# Designing a minibinder against a DUF234 domain-containing protein

The starting design is an 87-residue helical minibinder that lays its second and third helices against a DUF234 domain-containing protein from Gammaproteobacteria. All structures and outcomes here are computed predictions, not measurements.

Target: MEGHSLEALVGQLYEERSRLSVGDFPLSERILGYWDRANVEIDLVAINEDEQRIRFGSCKRNPEKLPGSVTALREGAERFLSLHTRFVTWQQEHVAIAPSIPKHVREALRDKGVIAQSLTDLVEGL

Starting design: RRRRRRRRRGRDRRYEALLEALEIRFMARFDRELRSFFRRFLRNGDDDRDDDRFASLREFEEAKRRAKDFRRNIREFLEELEEEEER

In silico complex, binder last:
Amino acid sequence: MEGHSLEALVGQLYEERSRLSVGDFPLSERILGYWDRANVEIDLVAINEDEQRIRFGSCKRNPEKLPGSVTALREGAERFLSLHTRFVTWQQEHVAIAPSIPKHVREALRDKGVIAQSLTDLVEGL
Amino acid sequence: RRRRRRRRRGRDRRYEALLEALEIRFMARFDRELRSFFRRFLRNGDDDRDDDRFASLREFEEAKRRAKDFRRNIREFLEELEEEEER
């Protein structure tokens, strides 16, 4: 069973980037992993009230699994929105995260409209 | 059992080097932040500014907690990688 420490690291990096005004997603609230008992799990839910933006993220240790995870990520995001309807009119973003992401995976994610972020990307500017 | 570790050392070293660099950069920032909060705490030692002193104390404790949490998460991620290899 996979642990959750990568998700925790990513959440901390998002918080620090926001606190220091670095990067592309200022947070209105702390980032939380989300899961419910209906088996919906989302590794990252980031919220910006001022810009009405919500970002959903998937974290994988193996970056080769990121393109295949996009469908599940979008489905999880849709279920989240059905339960939290105030976000339905907001700008919805999807991000795929791994410790490192090779170029061919970044291109596959771009073709699917998903933001790619490695840990190296997330530390930049800190 | 050591043969398996040797075959995977190249990959482990890549993630280990990345995580060590991440830890160094992150902790250096926290260390600067902790020193800044501590200096403010000392300046706000006047009794007629107790609210400012307590706020500085809370900021200091939050910074310490963030640093401890980050180091713990790095350690746990490394341990998870090692457990995966041994399976």

On binder helix 2, Tyr15 and Leu18 rest on target Pro99, while Leu22, Arg25, Phe26 and Arg29 cover the region around target Val123 and Leu126. On helix 3, Arg66, Phe70, Asn73, Ile74 and Phe77 follow the target helix bearing Leu9, Gln12 and Glu16. Binder Glu33 forms a salt bridge with target Arg19, as Glu80 and Glu84 do with target Arg61.

Each mutant is compared with the parent, the best design so far.

## 1. R25G+F26Y

R25G+F26Y is predicted to weaken binding, and the mutant has no reliable pose. In the parent, Arg25 lies against target Val123, and Phe26 against target Leu13, Glu16 and Leu126. Glycine removes a side chain and tends to destabilize helices, while tyrosine brings a hydroxyl to a largely nonpolar patch. Either could be responsible.

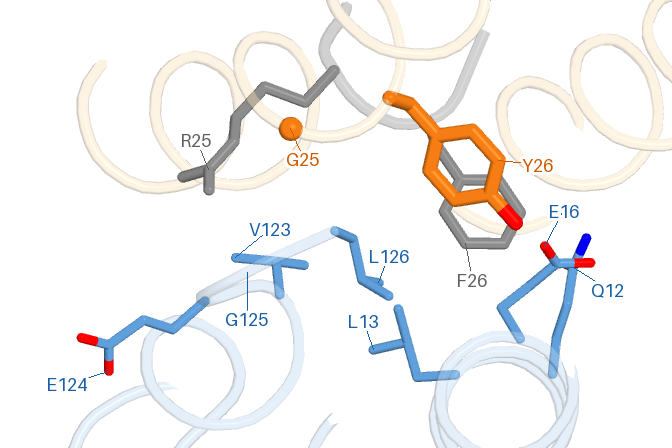
R25G and F26Y near target Leu13, Glu16, Val123 and Leu126, with old side chains gray, new ones orange and target residues blue. Dashes in these pictures mark polar contacts in a single prediction; a bond that most other predictions lack is treated as absent in the text.

## 2. F70N+F77Y

F70N+F77Y scores far below the parent, with no dependable placement on the target. Binder Phe70 normally covers target Leu9 and Gln12, and Phe77 sits among target Leu6, Leu9, Arg61 and Pro99. Both mutations add polarity beside leucines, which plausibly spoils the hydrophobic packing.

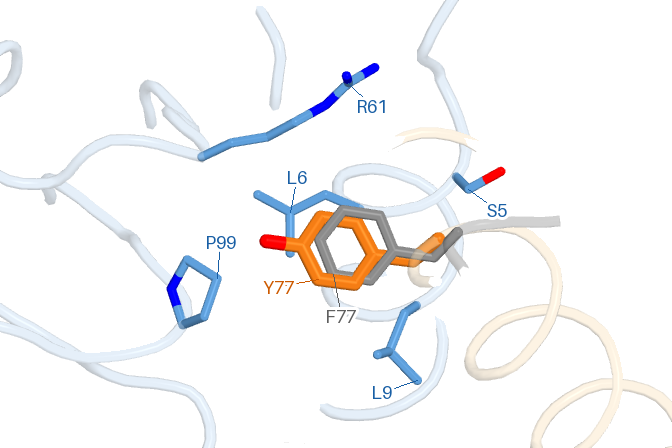
F77Y among target Ser5, Leu6, Leu9, Arg61 and Pro99.

## 3. R66A

R66A is predicted to diminish binding and leaves the pose uncertain. Binder Arg66 forms a salt bridge with target Glu16 and lies against target Arg19. Alanine can do neither, so arginine's interactions appear to outweigh any repulsion from Arg19.

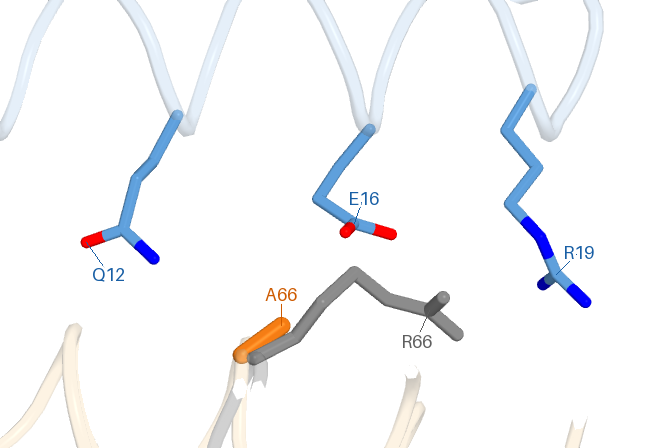
R66A beside target Gln12, Glu16 and Arg19.

## 4. E84Y

E84Y leaves predicted binding about the same. The salt bridge to target Arg61 gives way to packing on target Met1, and binder Tyr15 loses its hydrogen bond to the Arg61 backbone. The bridge seems replaceable, but the parent stays.

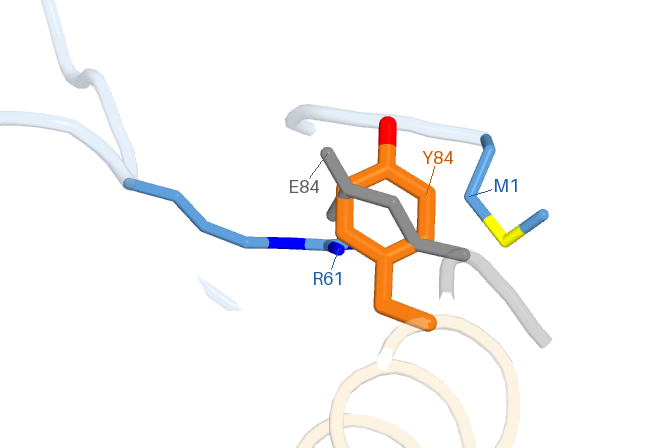
E84Y with target Met1 and Arg61.

## 5. L18T+F26L

L18T+F26L scores level with the parent and is not kept. Binder residue 18 leaves target Pro99 and only grazes Thr120, while Leu26 just brushes target Leu13 and Leu126. Binder Phe70 picks up target Glu16, which Phe26 used to touch, perhaps offsetting the looser fit.

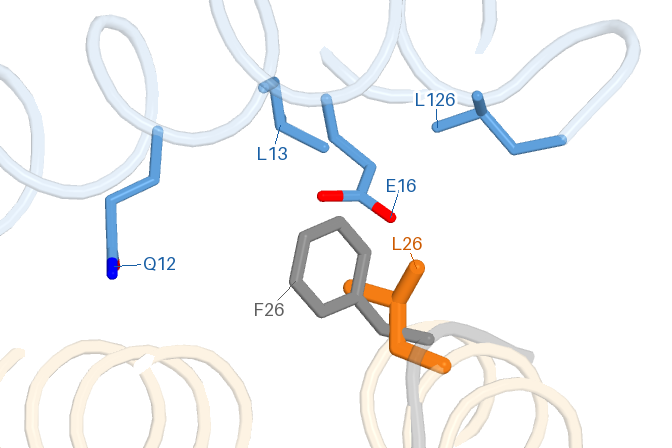
F26L near target Gln12, Leu13, Glu16 and Leu126.

## 6. R66M+E80D

Predicted binding weakens with R66M+E80D, and no trustworthy pose emerges. Methionine is long but cannot form Arg66's salt bridge to target Glu16. Aspartate keeps Glu80's charge but may be too short to reach target Ser5 and Arg61. The effects cannot be separated, though the first fits the R66A result.

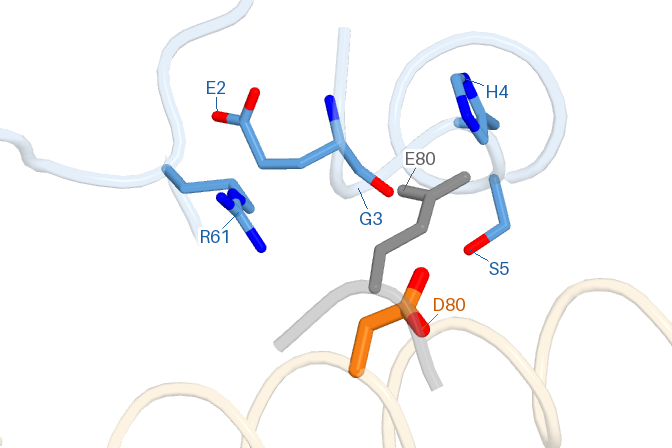
E80D near target Gly3, Ser5 and Arg61.

## 7. L18V

L18V scores below the parent, with its placement unresolved. Binder Leu18 touches target Pro99, and valine is shorter and less suited to a helix. Yet similarly shaped threonine was tolerated alongside F26L, so the lost contact alone does not explain the drop.

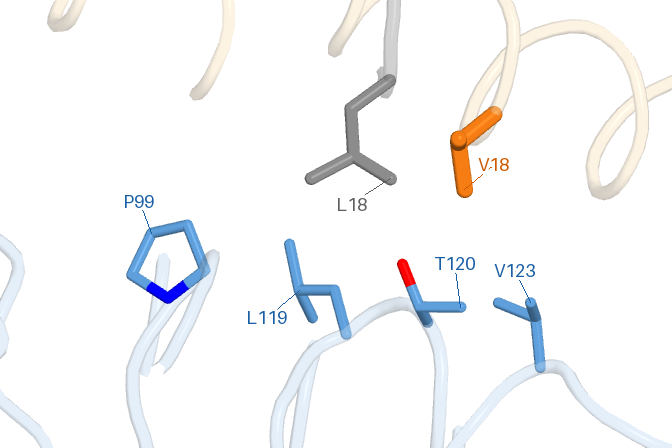
L18V near target Pro99, Leu119, Thr120 and Val123.

## 8. N73R

N73R is predicted to strengthen binding and becomes the parent. Like asparagine, binder Arg73 packs against target Ala8 and Leu9 and hydrogen-bonds to Gln12. Unchanged partners leave the gain unexplained, although arginine's longer aliphatic stem and greater helix propensity may help.

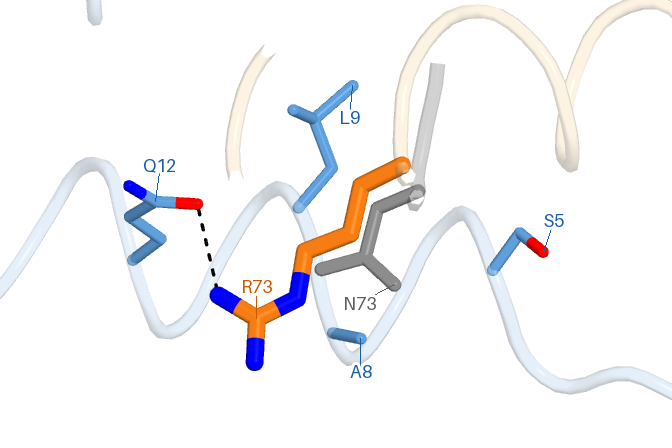
N73R alongside target Ser5, Ala8, Leu9 and Gln12.

## 9. D69I

D69I is predicted to diminish binding. Aspartate and isoleucine both make only glancing contact with target Gln12, but neighboring binder Phe70 loses its backbone hydrogen bond to that residue. A branched hydrophobic side chain may disturb the local fit while burying little surface.

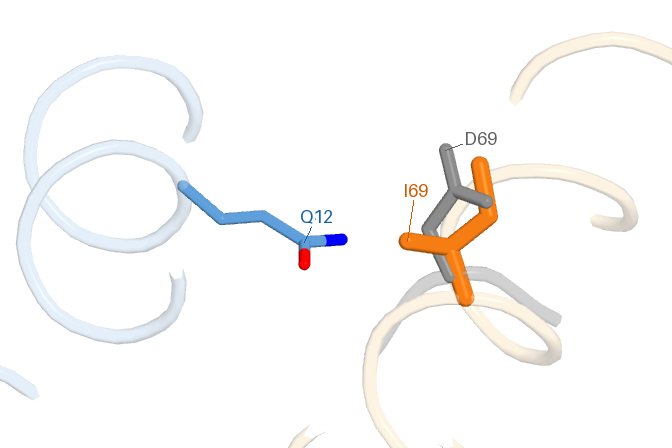
D69I next to target Gln12.

## 10. L22F+R29F

With L22F+R29F, predicted binding falls sharply. Binder Phe22 retains target Leu119 and Val123 and adds Leu9, while residue 29 keeps target Leu20 but trades Leu126 for Glu16. Farther away, binder Tyr15 loses its hold on target Arg61 and Pro99. The bulky rings may shift helix 2, costing more than their new contacts provide.

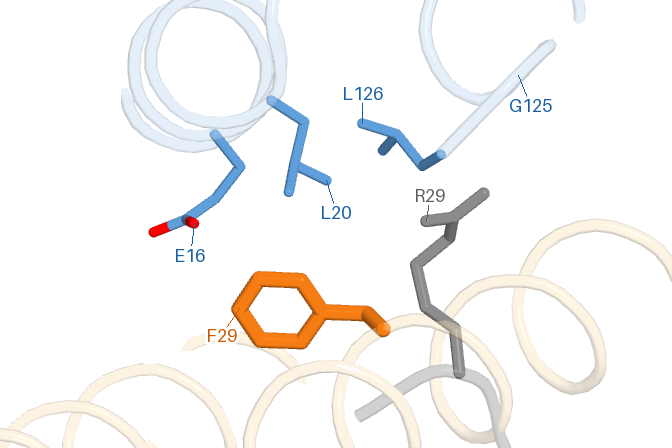
R29F near target Glu16, Leu20, Gly125 and Leu126.

## 11. R29L+A67R

R29L+A67R is predicted to boost binding, and both mutations are carried forward. Binder Leu29 keeps target Leu126 and releases Leu20; position 67 has no persistent target contact before or after. Binder Arg25 gains a hydrogen bond to the target Val123 backbone, Phe26 packs against Val123, and Arg66 settles onto target Glu16. The pair seems to improve how neighboring residues sit, though neither mutation is tested alone.

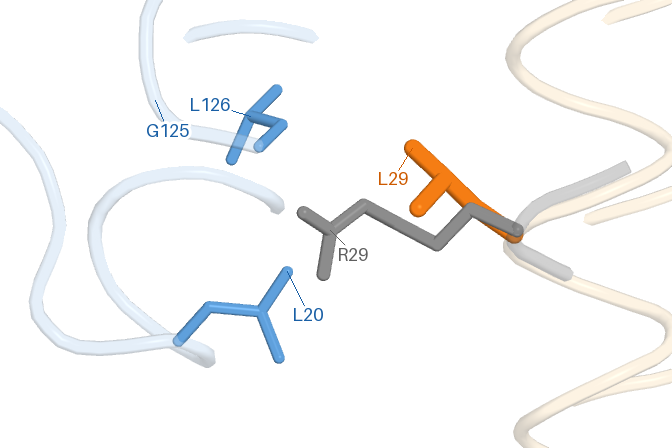
R29L beside target Leu20, Gly125 and Leu126.

## 12. L19V+L81I

L19V+L81I scores far below the parent. Binder residue 19 loses its light touch on target Leu9 and Leu119, while Ile81 presses closer to target Arg61. Binder Phe26 comes off target Val123, and Phe30 and Arg66 no longer pack on target Glu16. Both new side chains are beta-branched, which could alter how the helices sit together.

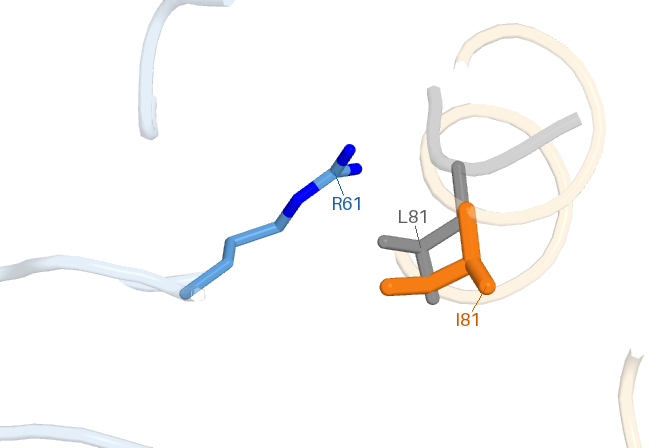
L81I next to target Arg61.

## 13. L29I+F70Y

L29I+F70Y is predicted to weaken binding. Binder Ile29 adds target Leu20 to its Leu126 contact, and Tyr70 preserves phenylalanine's contacts with target Leu9, Gln12 and Leu13. The losses lie elsewhere: binder Tyr15 leaves target Arg61 and Pro99, and Phe26 leaves Val123. Branching or the added hydroxyl may nudge the binder out of position.

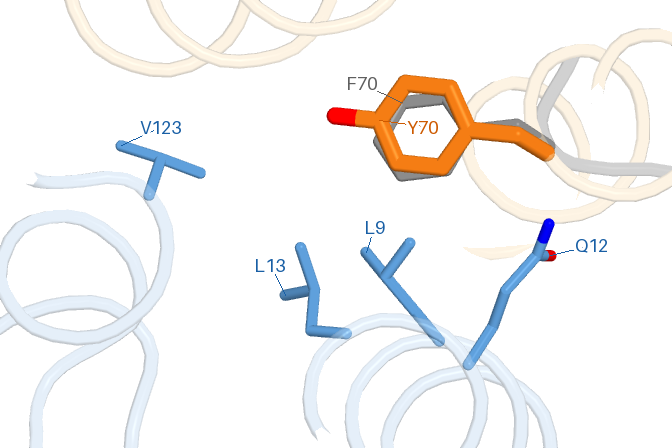
F70Y among target Leu9, Gln12, Leu13 and Val123.

## 14. R66E+R73Q

R66E+R73Q is predicted to diminish binding greatly, and the model finds no convincing pose. Binder Glu66 puts a negative charge where arginine paired with target Glu16, probably turning attraction into repulsion. R73Q also removes the favorable arginine over target Ala8, Leu9 and Gln12, so both may contribute.

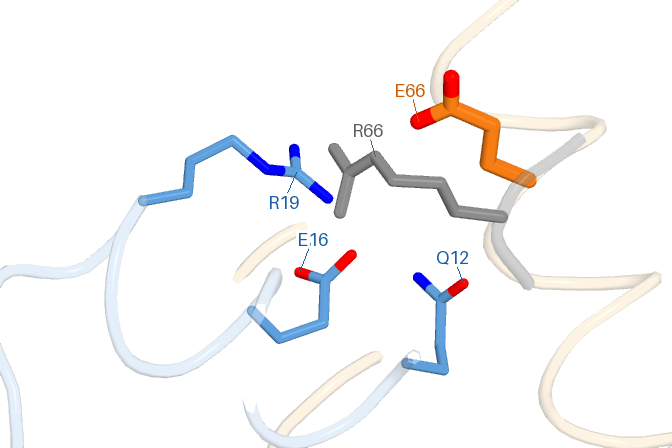
R66E beside target Gln12, Glu16 and Arg19.

## 15. Y15R

Y15R scores far below the parent. Tyrosine packs on target Pro99 and hydrogen-bonds to the Arg61 backbone, whereas arginine makes no lasting contact. Binder Leu18 also loses Pro99, and Ile74 loses target Leu9. A positive charge near target Arg61 may push this end of the binder away.

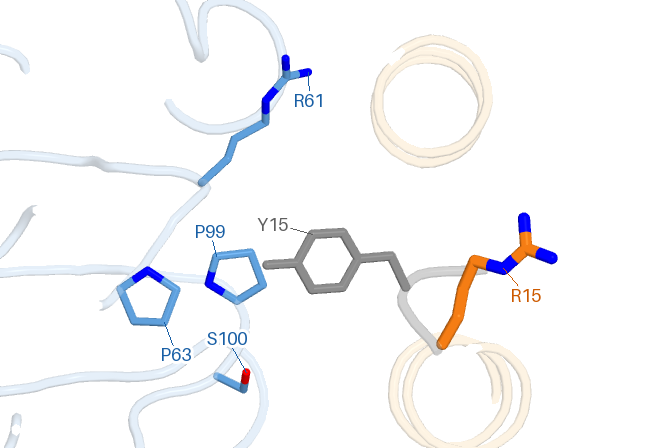
Y15R near target Arg61, Pro63, Pro99 and Ser100.

## 16. R11Q+Y15D

R11Q+Y15D is predicted to strengthen binding and becomes the parent. Binder Gln11 skims target Ser100, where arginine had no stable contact. Asp15 keeps target Pro99 but gives up the hydrogen bond to Arg61. Binder Leu18 leaves Pro99, and Arg25 gains a hydrogen bond to the target Leu126 backbone.

The ring at position 15 is therefore dispensable in this pairing. Both mutations reduce net positive charge, which may suit nearby target Arg61 and would fit the Y15R result, although no salt bridge appears.

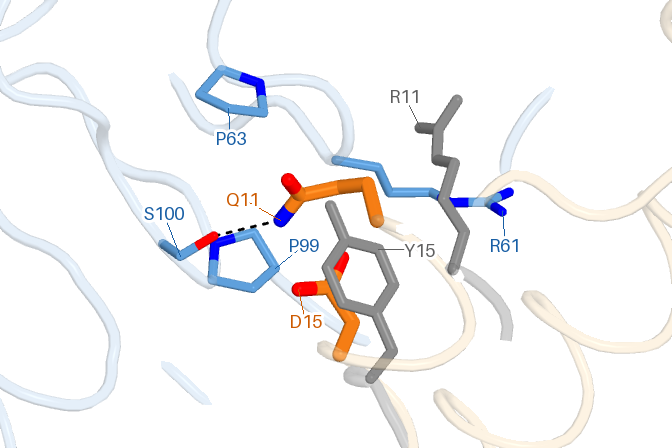
R11Q and Y15D near target Arg61, Pro63, Pro99 and Ser100.

## 17. F70S+I74Y

F70S+I74Y is predicted to weaken binding severely, leaving no well-defined pose. Serine strips away the ring covering target Leu9, Gln12 and Leu13, while tyrosine adds bulk where binder Ile74 meets Leu9. A cavity beside a crowded spot is a plausible cause.

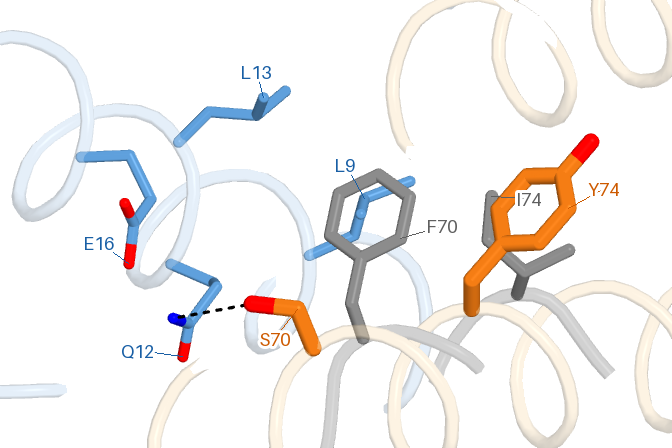
F70S and I74Y facing target Leu9, Gln12, Leu13 and Glu16.

## 18. E33I+I74V

Predicted binding drops steeply with E33I+I74V. Binder Ile33 loses the salt bridge to target Arg19 and finds no other partner, while the smaller Val74 still touches target Leu9. Binder Asp15, Leu18 and Arg25 lose contacts with target Pro99, Leu119 and Leu126, respectively. The broken bridge is the more visible change, but valine may share the blame.

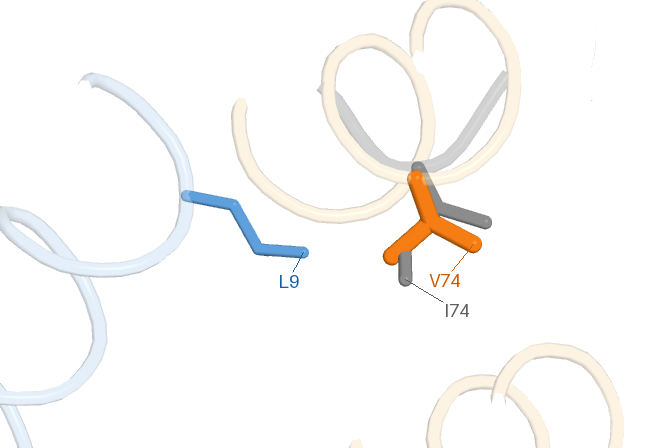
I74V against target Leu9.

## 19. L81Y

L81Y makes no appreciable difference to predicted binding, so the parent stays. Tyrosine lies against target Arg61, which leucine hardly reaches, while binder Leu18 loses target Leu119. Position 81 seems to have room for a ring without profiting from it.

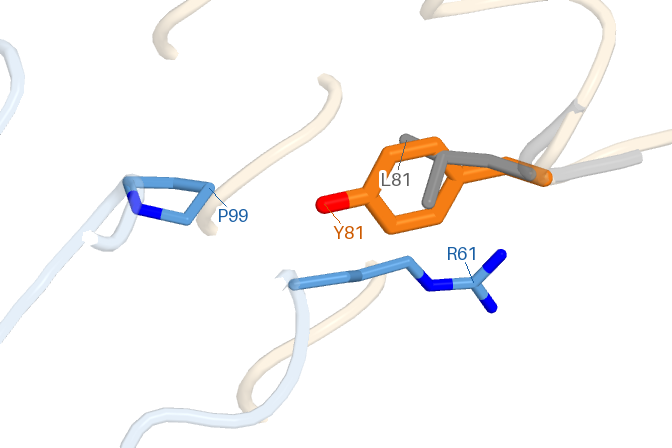
L81Y near target Arg61 and Pro99.

## The final design and what the target favors

The best design is mutant 16, which carries R11Q+Y15D+R29L+A67R+N73R. It is predicted to bind far better than the starting design, with a confidently modelled interface.

Final design: RRRRRRRRRGQDRRDEALLEALEIRFMALFDRELRSFFRRFLRNGDDDRDDDRFASLREFEEAKRRRKDFRRRIREFLEELEEEEER

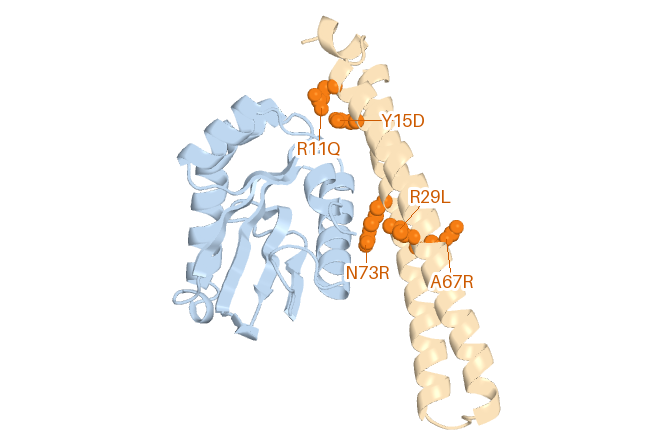
The final complex, with the target pale blue, the binder pale orange and side chains that differ from the start as orange spheres.

The predictions favor a hydrophobic center with charged and polar residues around it. Binder Phe70, Ile74 and Phe77 cover target Leu6, Leu9, Leu13 and Pro99. Polar or resized replacements there all score lower, though always in paired mutations. On helix 2, Leu22 and Phe26 cover the patch around target Leu119, Val123 and Leu126, with Arg25 hydrogen-bonding to its backbone. Leucine appears in the better designs at position 29 and is tolerated at 26 alongside L18T.

The clearest preferences are for arginine at binder position 66, paired with target Glu16, and at 73, spanning target Ala8, Leu9 and Gln12. The predictions also support keeping Glu33 opposite target Arg19 and Glu80 beside target Ser5, and using Gln11 with Asp15 near target Pro99. Positions 81 and 84 each accept tyrosine without gain.

The modelled results argue against arginine at binder position 15, valine at 18, isoleucine at 69, and phenylalanines at 22 and 29 together. Extra contacts at a mutated site often come with losses elsewhere, so the predictions favor side chains that leave both helices seated.